An arginine projects from one helix of the target, a bacterial ribonucleoside-diphosphate reductase sequence that may represent a single domain, offering both a positive charge and a long flank to pack against. The binder is a nanobody of 117 residues. All structures and binding effects described here come from prediction, not from experiment.

Target sequence: MHAIIYTKPNCPKCRLTDARLSMPHTTRLATDDDYTRFRAKGYQSMPVVQVYRGGTVVDEWSDLQVDSINRWNHA

Starting nanobody: QVQLQESGGGLVQPGGSLRLSCAASGSISGLDVMGWYRQAPGKQRELVAAIFSGGTTVYADSVKGRFTISRDNAKNTVYLQMNSLKPEDTAVYYCTADNLSRRLDYWGQGTQVTVSS

Structure prediction before any mutation:
């Protein structure tokens, strides 16, 4: 299991998500293509987090989501 | 170095209220986030609520509408007003503070909250 945290510049919610998610993860600044994909899914706030098992996304969320952080820290 | 001092825990009946306080002291400049974790017996620690210095708040779904986090930036104190308490809220509650740009986090010693008939 590995998560990707998509971030933007000057994003305290992104930094707190990075600091508090204890599962294996990396951060990436979102590209214009990333923003287009995320807005098409209805996500309007950063961060966007995707959790992978192998090559498959098994969970994802946008914004700072306390329950998602807790769920994956407890997994 | 930052020291966090919690207060306000105790025993309360279901449906009751408690207010937790946590005062930060020491090298407190740059604390971007203050918040609360809880750990129930036999469970892992979980984030309950956090407040950013700009006033943005976030909550676990299990406490939304019942708990309110607030912050007095002048006193570097965070509060957790806990209403409509349930037995499942029984835990040790830990105050936290973060300097996010320096990747430093600080933790209090914890205060026990017990909700029991």
């Amino acid at each position: 299991m590995h998560a990707i945290i998509y971030t933007k510049p000057n994003c305290p919610k992104c930094r707190l998500t990075d600091a508090r998610l204890s599962m294996p993860h990396t951060t990436r600044l979102a590209t214009d293509d990333d923003y287009t994909r995320f807005r098409a899914k209805g996500y309007q706030s950063m961060p966007v987090v995707q959790v992978y098992r192998g090559g498959t996304v098994v969970d994802e969320w946008s914004d700072l989501q306390v329950d998602s952080i807790n769920r994956w820290n407890h997994a | 170095q930052v020291q966090l001092q919690e207060s306000g825990g105790g025993l309360v009946q279901p449906g009751g209220s408690l207010r937790l306080s946590c005062a930060a002291s020491g090298s407190i400049s740059g604390l971007d986030v203050m918040g609360w974790y809880r750990q129930a017996p036999g469970k892992q620690r979980e984030l309950v609520a956090a407040i950013f210095s700009g006033g943005t708040t976030v909550y676990a779904d299990s406490v939304k509408g019942r708990f309110t986090i607030s912050r007095d930036n002048a006193k570097n104190t965070v509060y957790l007003q806990m209403n409509s308490l349930k037995p499942e809220d029984t835990a040790v509650y830990y105050c936290t503070a973060d300097n996010l740009s320096r990747r430093l986090d600080y933790w209090g010693q914890g205060t026990q909250v017990t909700v029991s008939s």

Numbering runs sequentially along each chain, without an antibody scheme. The arginine is target Arg20, initially met by nanobody Tyr37, Asp98 and Asp105. The nanobody's CDR loops also cover the neighbouring stretch from target Pro12 onward, while CDR2 and the framework reach a second stretch, from target Leu64 to His74. Every substitution is made in the nanobody, on the running best, which is initially the starting design.

## Mutant 1: positions 52 and 98

Serine in place of Phe52 (CDR2), with glutamate in place of Asp98 (CDR3), is predicted to weaken binding greatly. Phe52 lies against target Pro12, Lys13, Leu16 and Leu64, and Asp98 pairs with target Arg20. The mutant cannot be placed reliably, plausibly because serine leaves that largely nonpolar patch uncovered, though glutamate may contribute.

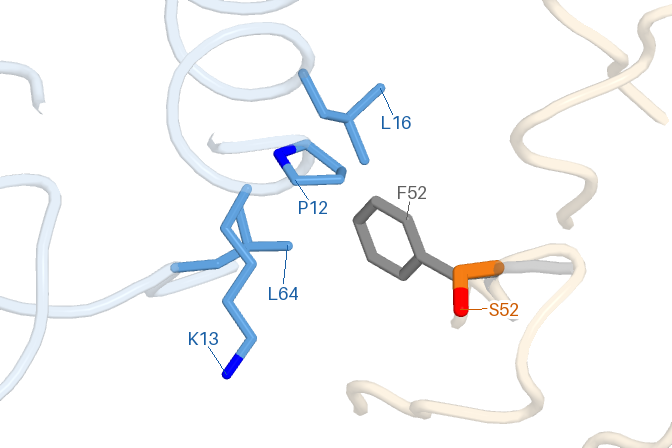
Serine in place of Phe52, overlaid on the earlier pose near target Pro12, Lys13, Leu16 and Leu64, with the old side chain gray, the new orange and the target blue. The close-ups each come from a single predicted structure, whose polar contacts are dashed; some don't hold up in repeat predictions, and the text doesn't count them.

## Mutant 2: positions 98 and 105

With serine in place of Asp98 and asparagine in place of Asp105, both in CDR3, the mutant comes out ahead in the prediction and becomes the running best. Both salt bridges to target Arg20 become hydrogen bonds. Neutral partners may suit this arginine because they cost less to strip of water than neighbouring carboxylates do.

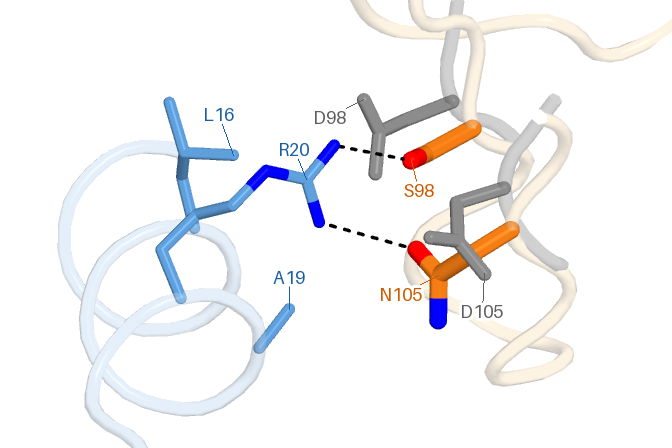
Serine in place of Asp98 and asparagine in place of Asp105, beside target Leu16, Ala19 and Arg20.

## Mutant 3: positions 33 and 103

Threonine in place of Val33 (CDR1) and tyrosine in place of Arg103 (CDR3) score below the running best. Threonine still rests on target Leu16, as valine does, but tyrosine only grazes target Asp18, where arginine forms a salt bridge. The lost charge pair is the likelier cause.

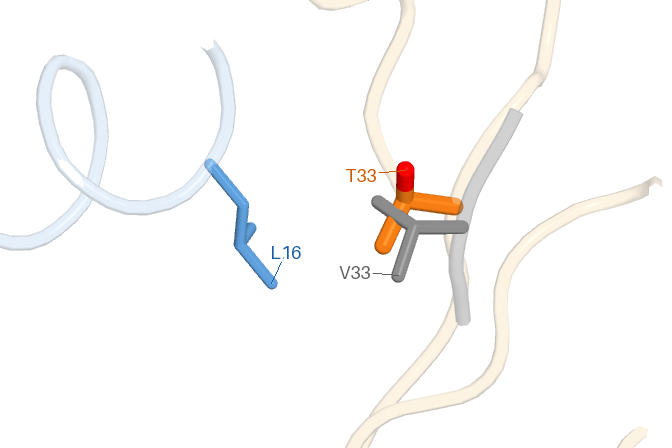
Threonine in place of Val33, beside target Leu16.

## Mutant 4: positions 52, 58 and 59

Alanine in place of Phe52, tyrosine in place of Val58 and methionine in place of Tyr59, all in CDR2, leave the nanobody far less likely to bind, by the model. Ala52 keeps no consistent contact. Tyr58 reaches target Lys13 and Leu16 and retains Leu64, but gives up valine's contact with Val66, which position 59 still only brushes. Nanobody Leu47 gains contact with target Arg20, yet the rearranged packing apparently cannot replace what is lost.

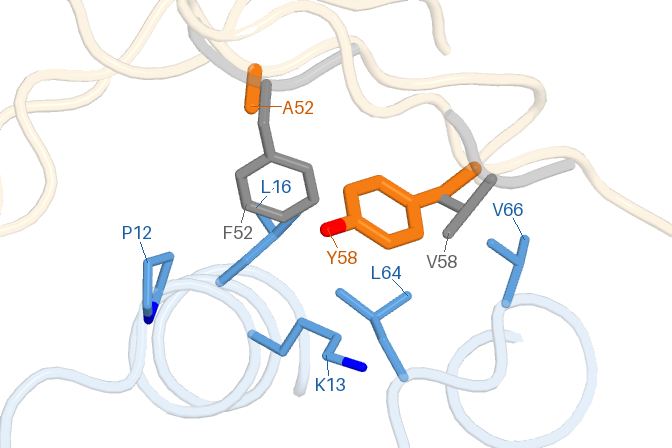
Tyrosine in place of Val58 and alanine in place of Phe52, with target Pro12, Lys13, Leu16, Leu64 and Val66.

## Mutant 5: positions 56 and 58

Serine in place of Thr56 and aspartate in place of Val58, both in CDR2, fall far behind in the prediction. The nanobody docks differently. Position 56 leaves the edge of target Lys13 for His2 and Pro24, and position 58 leaves target Leu64 and Val66 for Arg53 and the Met1 backbone. A charge probably fits poorly on the original hydrophobic surface.

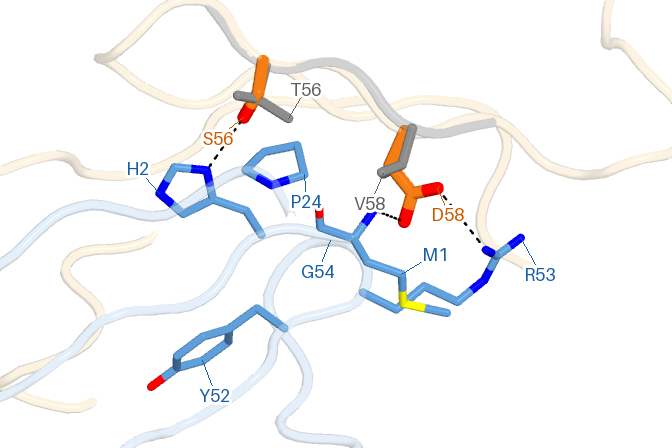
Aspartate in place of Val58 and serine in place of Thr56, with the old binder overlaid on the new pose near target Met1, His2, Pro24 and Arg53.

## Mutant 6: positions 59 and 101

Aspartate in place of Tyr59, with glycine in place of Ser101 (CDR3), is predicted to weaken binding. Before and after, these positions merely skim target Val66 and Arg15 respectively, and nanobody Tyr37 even gains a hydrogen bond to target Arg20. The contacts do not explain the decline.

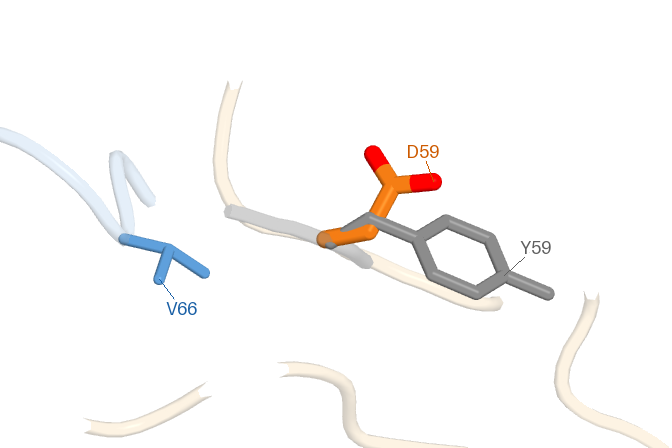
Aspartate in place of Tyr59, near target Val66.

## Mutant 7: positions 100 and 105

A mutant with aspartate in place of Leu100 and tyrosine in place of Asn105, both in CDR3, scores far below the running best. Leu100 covers target Arg15 and Leu16; aspartate keeps Arg15 but trades Leu16 for Ala19 and a salt bridge to Arg20. Tyr105 lies on target Ala19, losing the hydrogen bond to Arg20. The new charge pair seems a poor exchange for that bond and the hydrophobic cover.

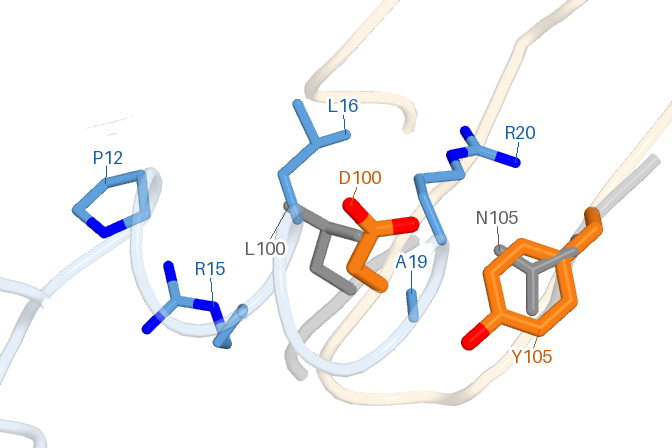
Aspartate in place of Leu100 and tyrosine in place of Asn105, with target Arg15, Leu16, Ala19 and Arg20.

## Mutant 8: positions 58, 59 and 101

Predicted binding weakens sharply with asparagine in place of Val58, isoleucine in place of Tyr59 and aspartate in place of Ser101. No dependable arrangement emerges. Of the replaced residues only Val58 sits firmly on the target, so a polar amide facing target Leu64 and Val66 is the main suspect.

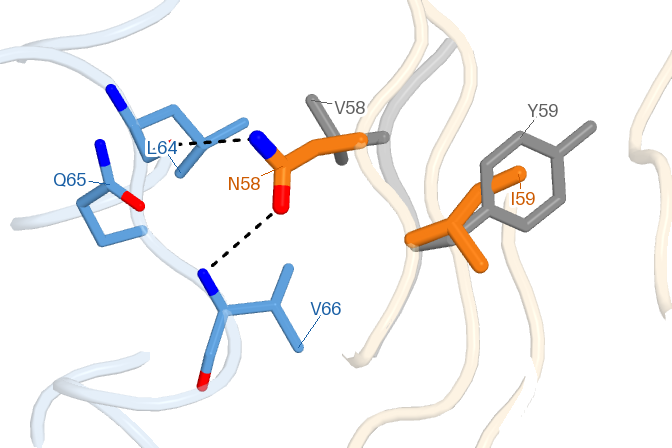
Asparagine in place of Val58 and isoleucine in place of Tyr59, near target Leu64, Gln65 and Val66.

## Mutant 9: positions 33 and 105

Alanine in place of Val33 and threonine in place of Asn105 are together predicted to strengthen binding, giving a new running best. Threonine preserves the hydrogen bond to target Arg20, while alanine largely withdraws from target Leu16. Close packing at 33 thus appears dispensable, although the contacts leave the gain unexplained.

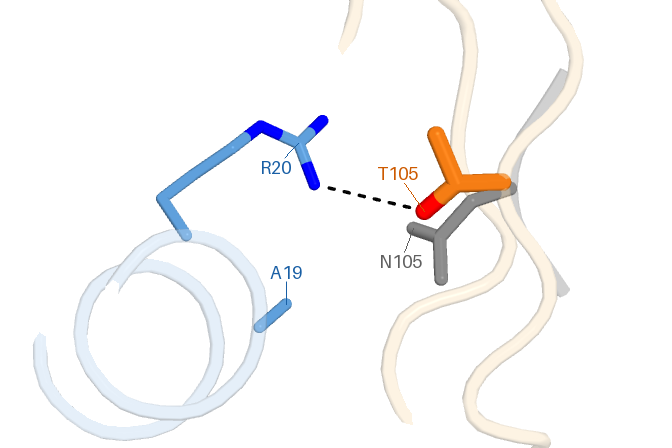
Threonine in place of Asn105, beside target Ala19 and Arg20.

## Mutant 10: positions 52, 58 and 103

Serine in place of Phe52, isoleucine in place of Val58 and lysine in place of Arg103 come out far behind in the prediction. The complex is too uncertain to show contacts. Isoleucine conserves hydrophobicity and lysine conserves charge, so suspicion falls on serine, which again removes the ring covering target Pro12 and Leu16.

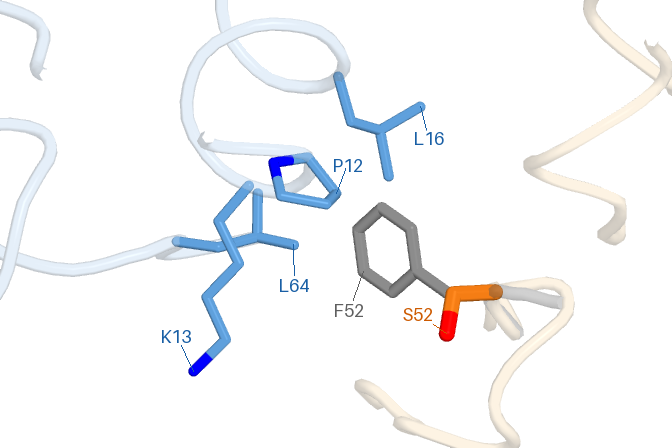
Serine in place of Phe52, overlaid on the earlier pose near target Pro12, Lys13, Leu16 and Leu64.

## Mutant 11: positions 52 and 100

By the model, tyrosine in place of Phe52 and methionine in place of Leu100 make binding much less likely. The original residues both contact target Leu16, and the mutant finds no trustworthy fit. This patch may be sensitive even to an added hydroxyl or a more flexible chain.

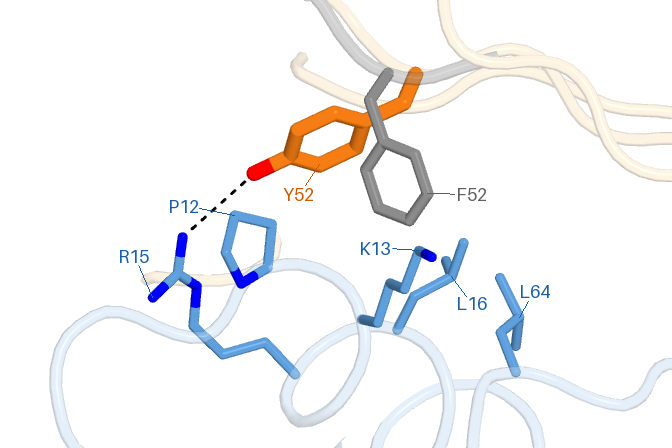
Tyrosine in place of Phe52, with target Pro12, Lys13, Arg15, Leu16 and Leu64.

## Mutant 12: positions 98, 103 and 105

Threonine in place of Ser98, asparagine in place of Arg103 and tryptophan in place of Thr105 score far below the running best. Docking is unresolved. Asparagine cannot form the salt bridge to target Asp18, and tryptophan may crowd target Arg20, to which Ser98 and Thr105 both hydrogen-bond.

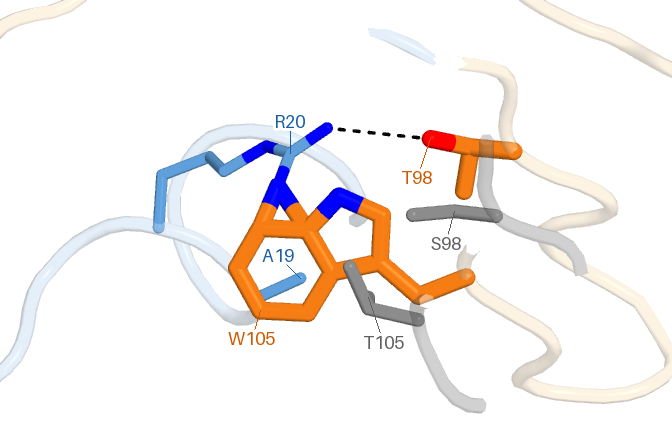
Tryptophan in place of Thr105 and threonine in place of Ser98, near target Ala19 and Arg20.

## Mutant 13: positions 52, 59 and 101

Leucine in place of Phe52, arginine in place of Tyr59 and arginine in place of Ser101 come out ahead in the prediction, and all are carried forward. Leucine releases target Leu64 but holds Pro12, Lys13 and Leu16, suggesting that a ring is unnecessary. Arg59 remains marginal at target Val66. Arg101 lies against target Arg15, which serine only skims, and that packing may outweigh the like charges. No single substitution can be credited.

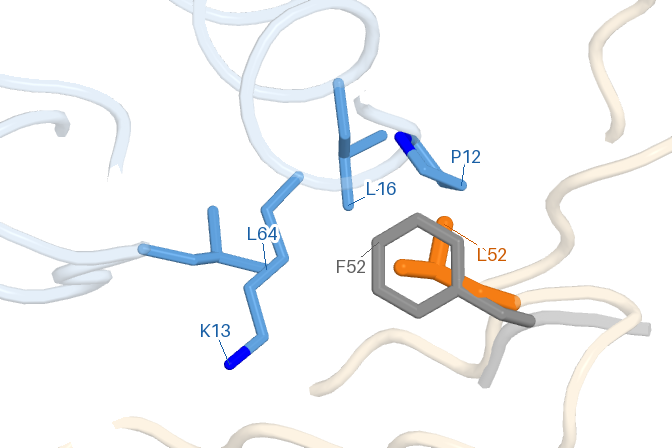
Leucine in place of Phe52, with target Pro12, Lys13, Leu16 and Leu64.

## Mutant 14: positions 100, 101 and 103

Serine in place of Leu100, glutamine in place of Arg101 and tyrosine in place of Arg103 are predicted to weaken binding severely. The model settles on no clear complex, perhaps because CDR3 loses both its packing on target Arg15 and Leu16 and its charge pair with Asp18.

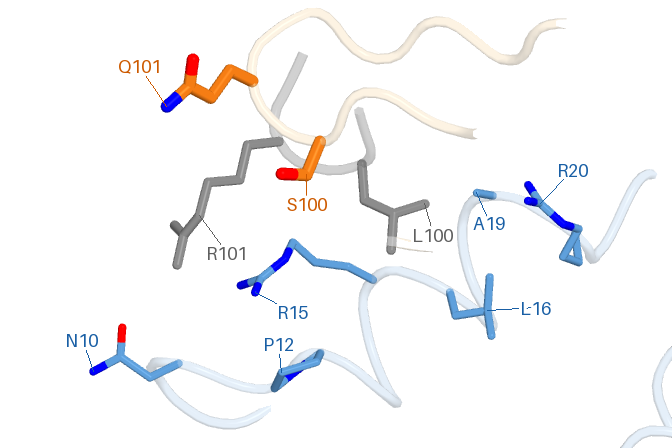
Serine in place of Leu100 and glutamine in place of Arg101, overlaid on the earlier pose near target Arg15, Leu16, Ala19 and Arg20.

## Mutant 15: positions 33, 58 and 105

With valine in place of Ala33, aspartate in place of Val58 and asparagine in place of Thr105, the mutant is far less likely to bind, by the model. Its placement is uncertain. Val33 and Asn105 both belong to an earlier running best, which points to the carboxylate facing target Leu64 and Val66.

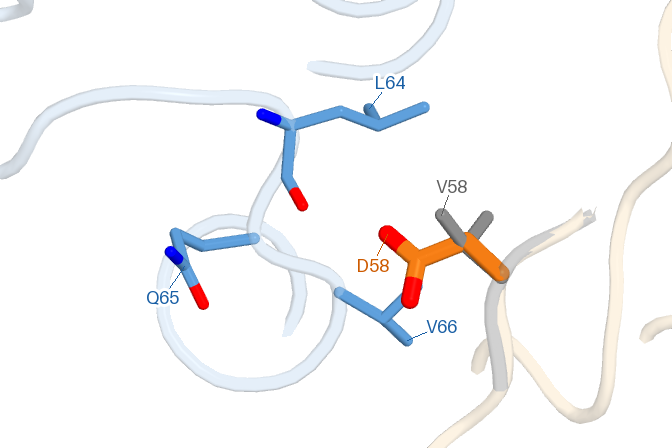
Aspartate in place of Val58, overlaid on the earlier pose near target Leu64, Gln65 and Val66.

## Mutant 16: positions 32 and 59

Arginine in place of Asp32 (CDR1) and isoleucine in place of Arg59 score far below the running best. Position 32 loses its faint contact with target Arg15, and Ile59 only brushes target Val66 and Asp67. Such small contact changes hardly explain the drop, though charge reversal near target Arg15 could contribute.

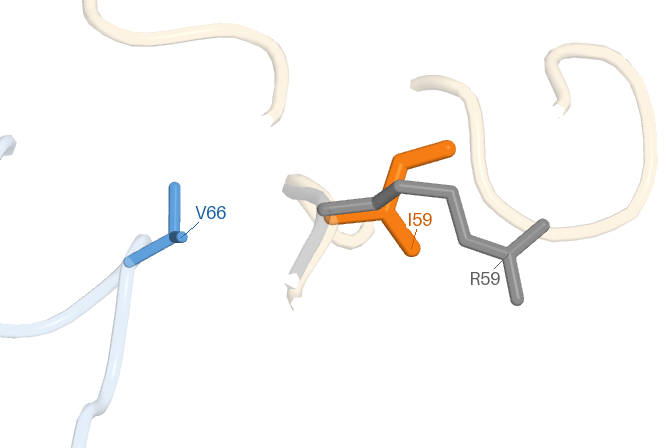
Isoleucine in place of Arg59, near target Val66.

## What the target favors

The overall best is mutant 13, which differs from the start by Ala33, Leu52, Arg59, Ser98, Arg101 and Thr105. It comes out far ahead of the starting design in the prediction, with a confidently modelled interface.

Final nanobody: QVQLQESGGGLVQPGGSLRLSCAASGSISGLDAMGWYRQAPGKQRELVAAILSGGTTVRADSVKGRFTISRDNAKNTVYLQMNSLKPEDTAVYYCTASNLRRRLTYWGQGTQVTVSS

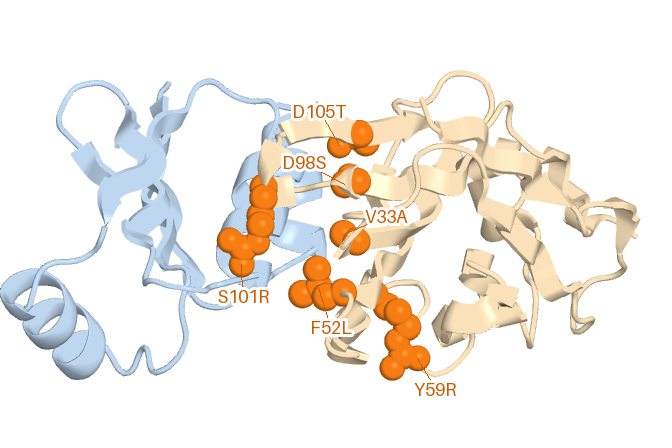
The final complex, with the target pale blue, the nanobody pale orange and side chains that differ from the start as orange spheres.

The predictions favor hydrophobic side chains at three nanobody positions: leucine or phenylalanine at 52, over target Pro12, Lys13 and Leu16; valine at 58, on Leu64 and Val66; and leucine at 100, on Arg15 and Leu16. They also favor small, neutral hydrogen-bonding residues at 98 and 105 for target Arg20, and arginine at 103 for target Asp18. Arginine at 101 is accommodated beside target Arg15. The framework, never varied, completes the interface, with Tyr37 on target Arg20, Gln44 and Arg45 on His74, Leu47 on Val66 and Asn70, and Asp61 on Asp67.

Because substitutions always come in groups, these preferences are inferences. The predictions argue against very small or polar residues at 52, polar or charged ones at 58 and 100, bulky aromatics at 105, and losing the arginine at 103.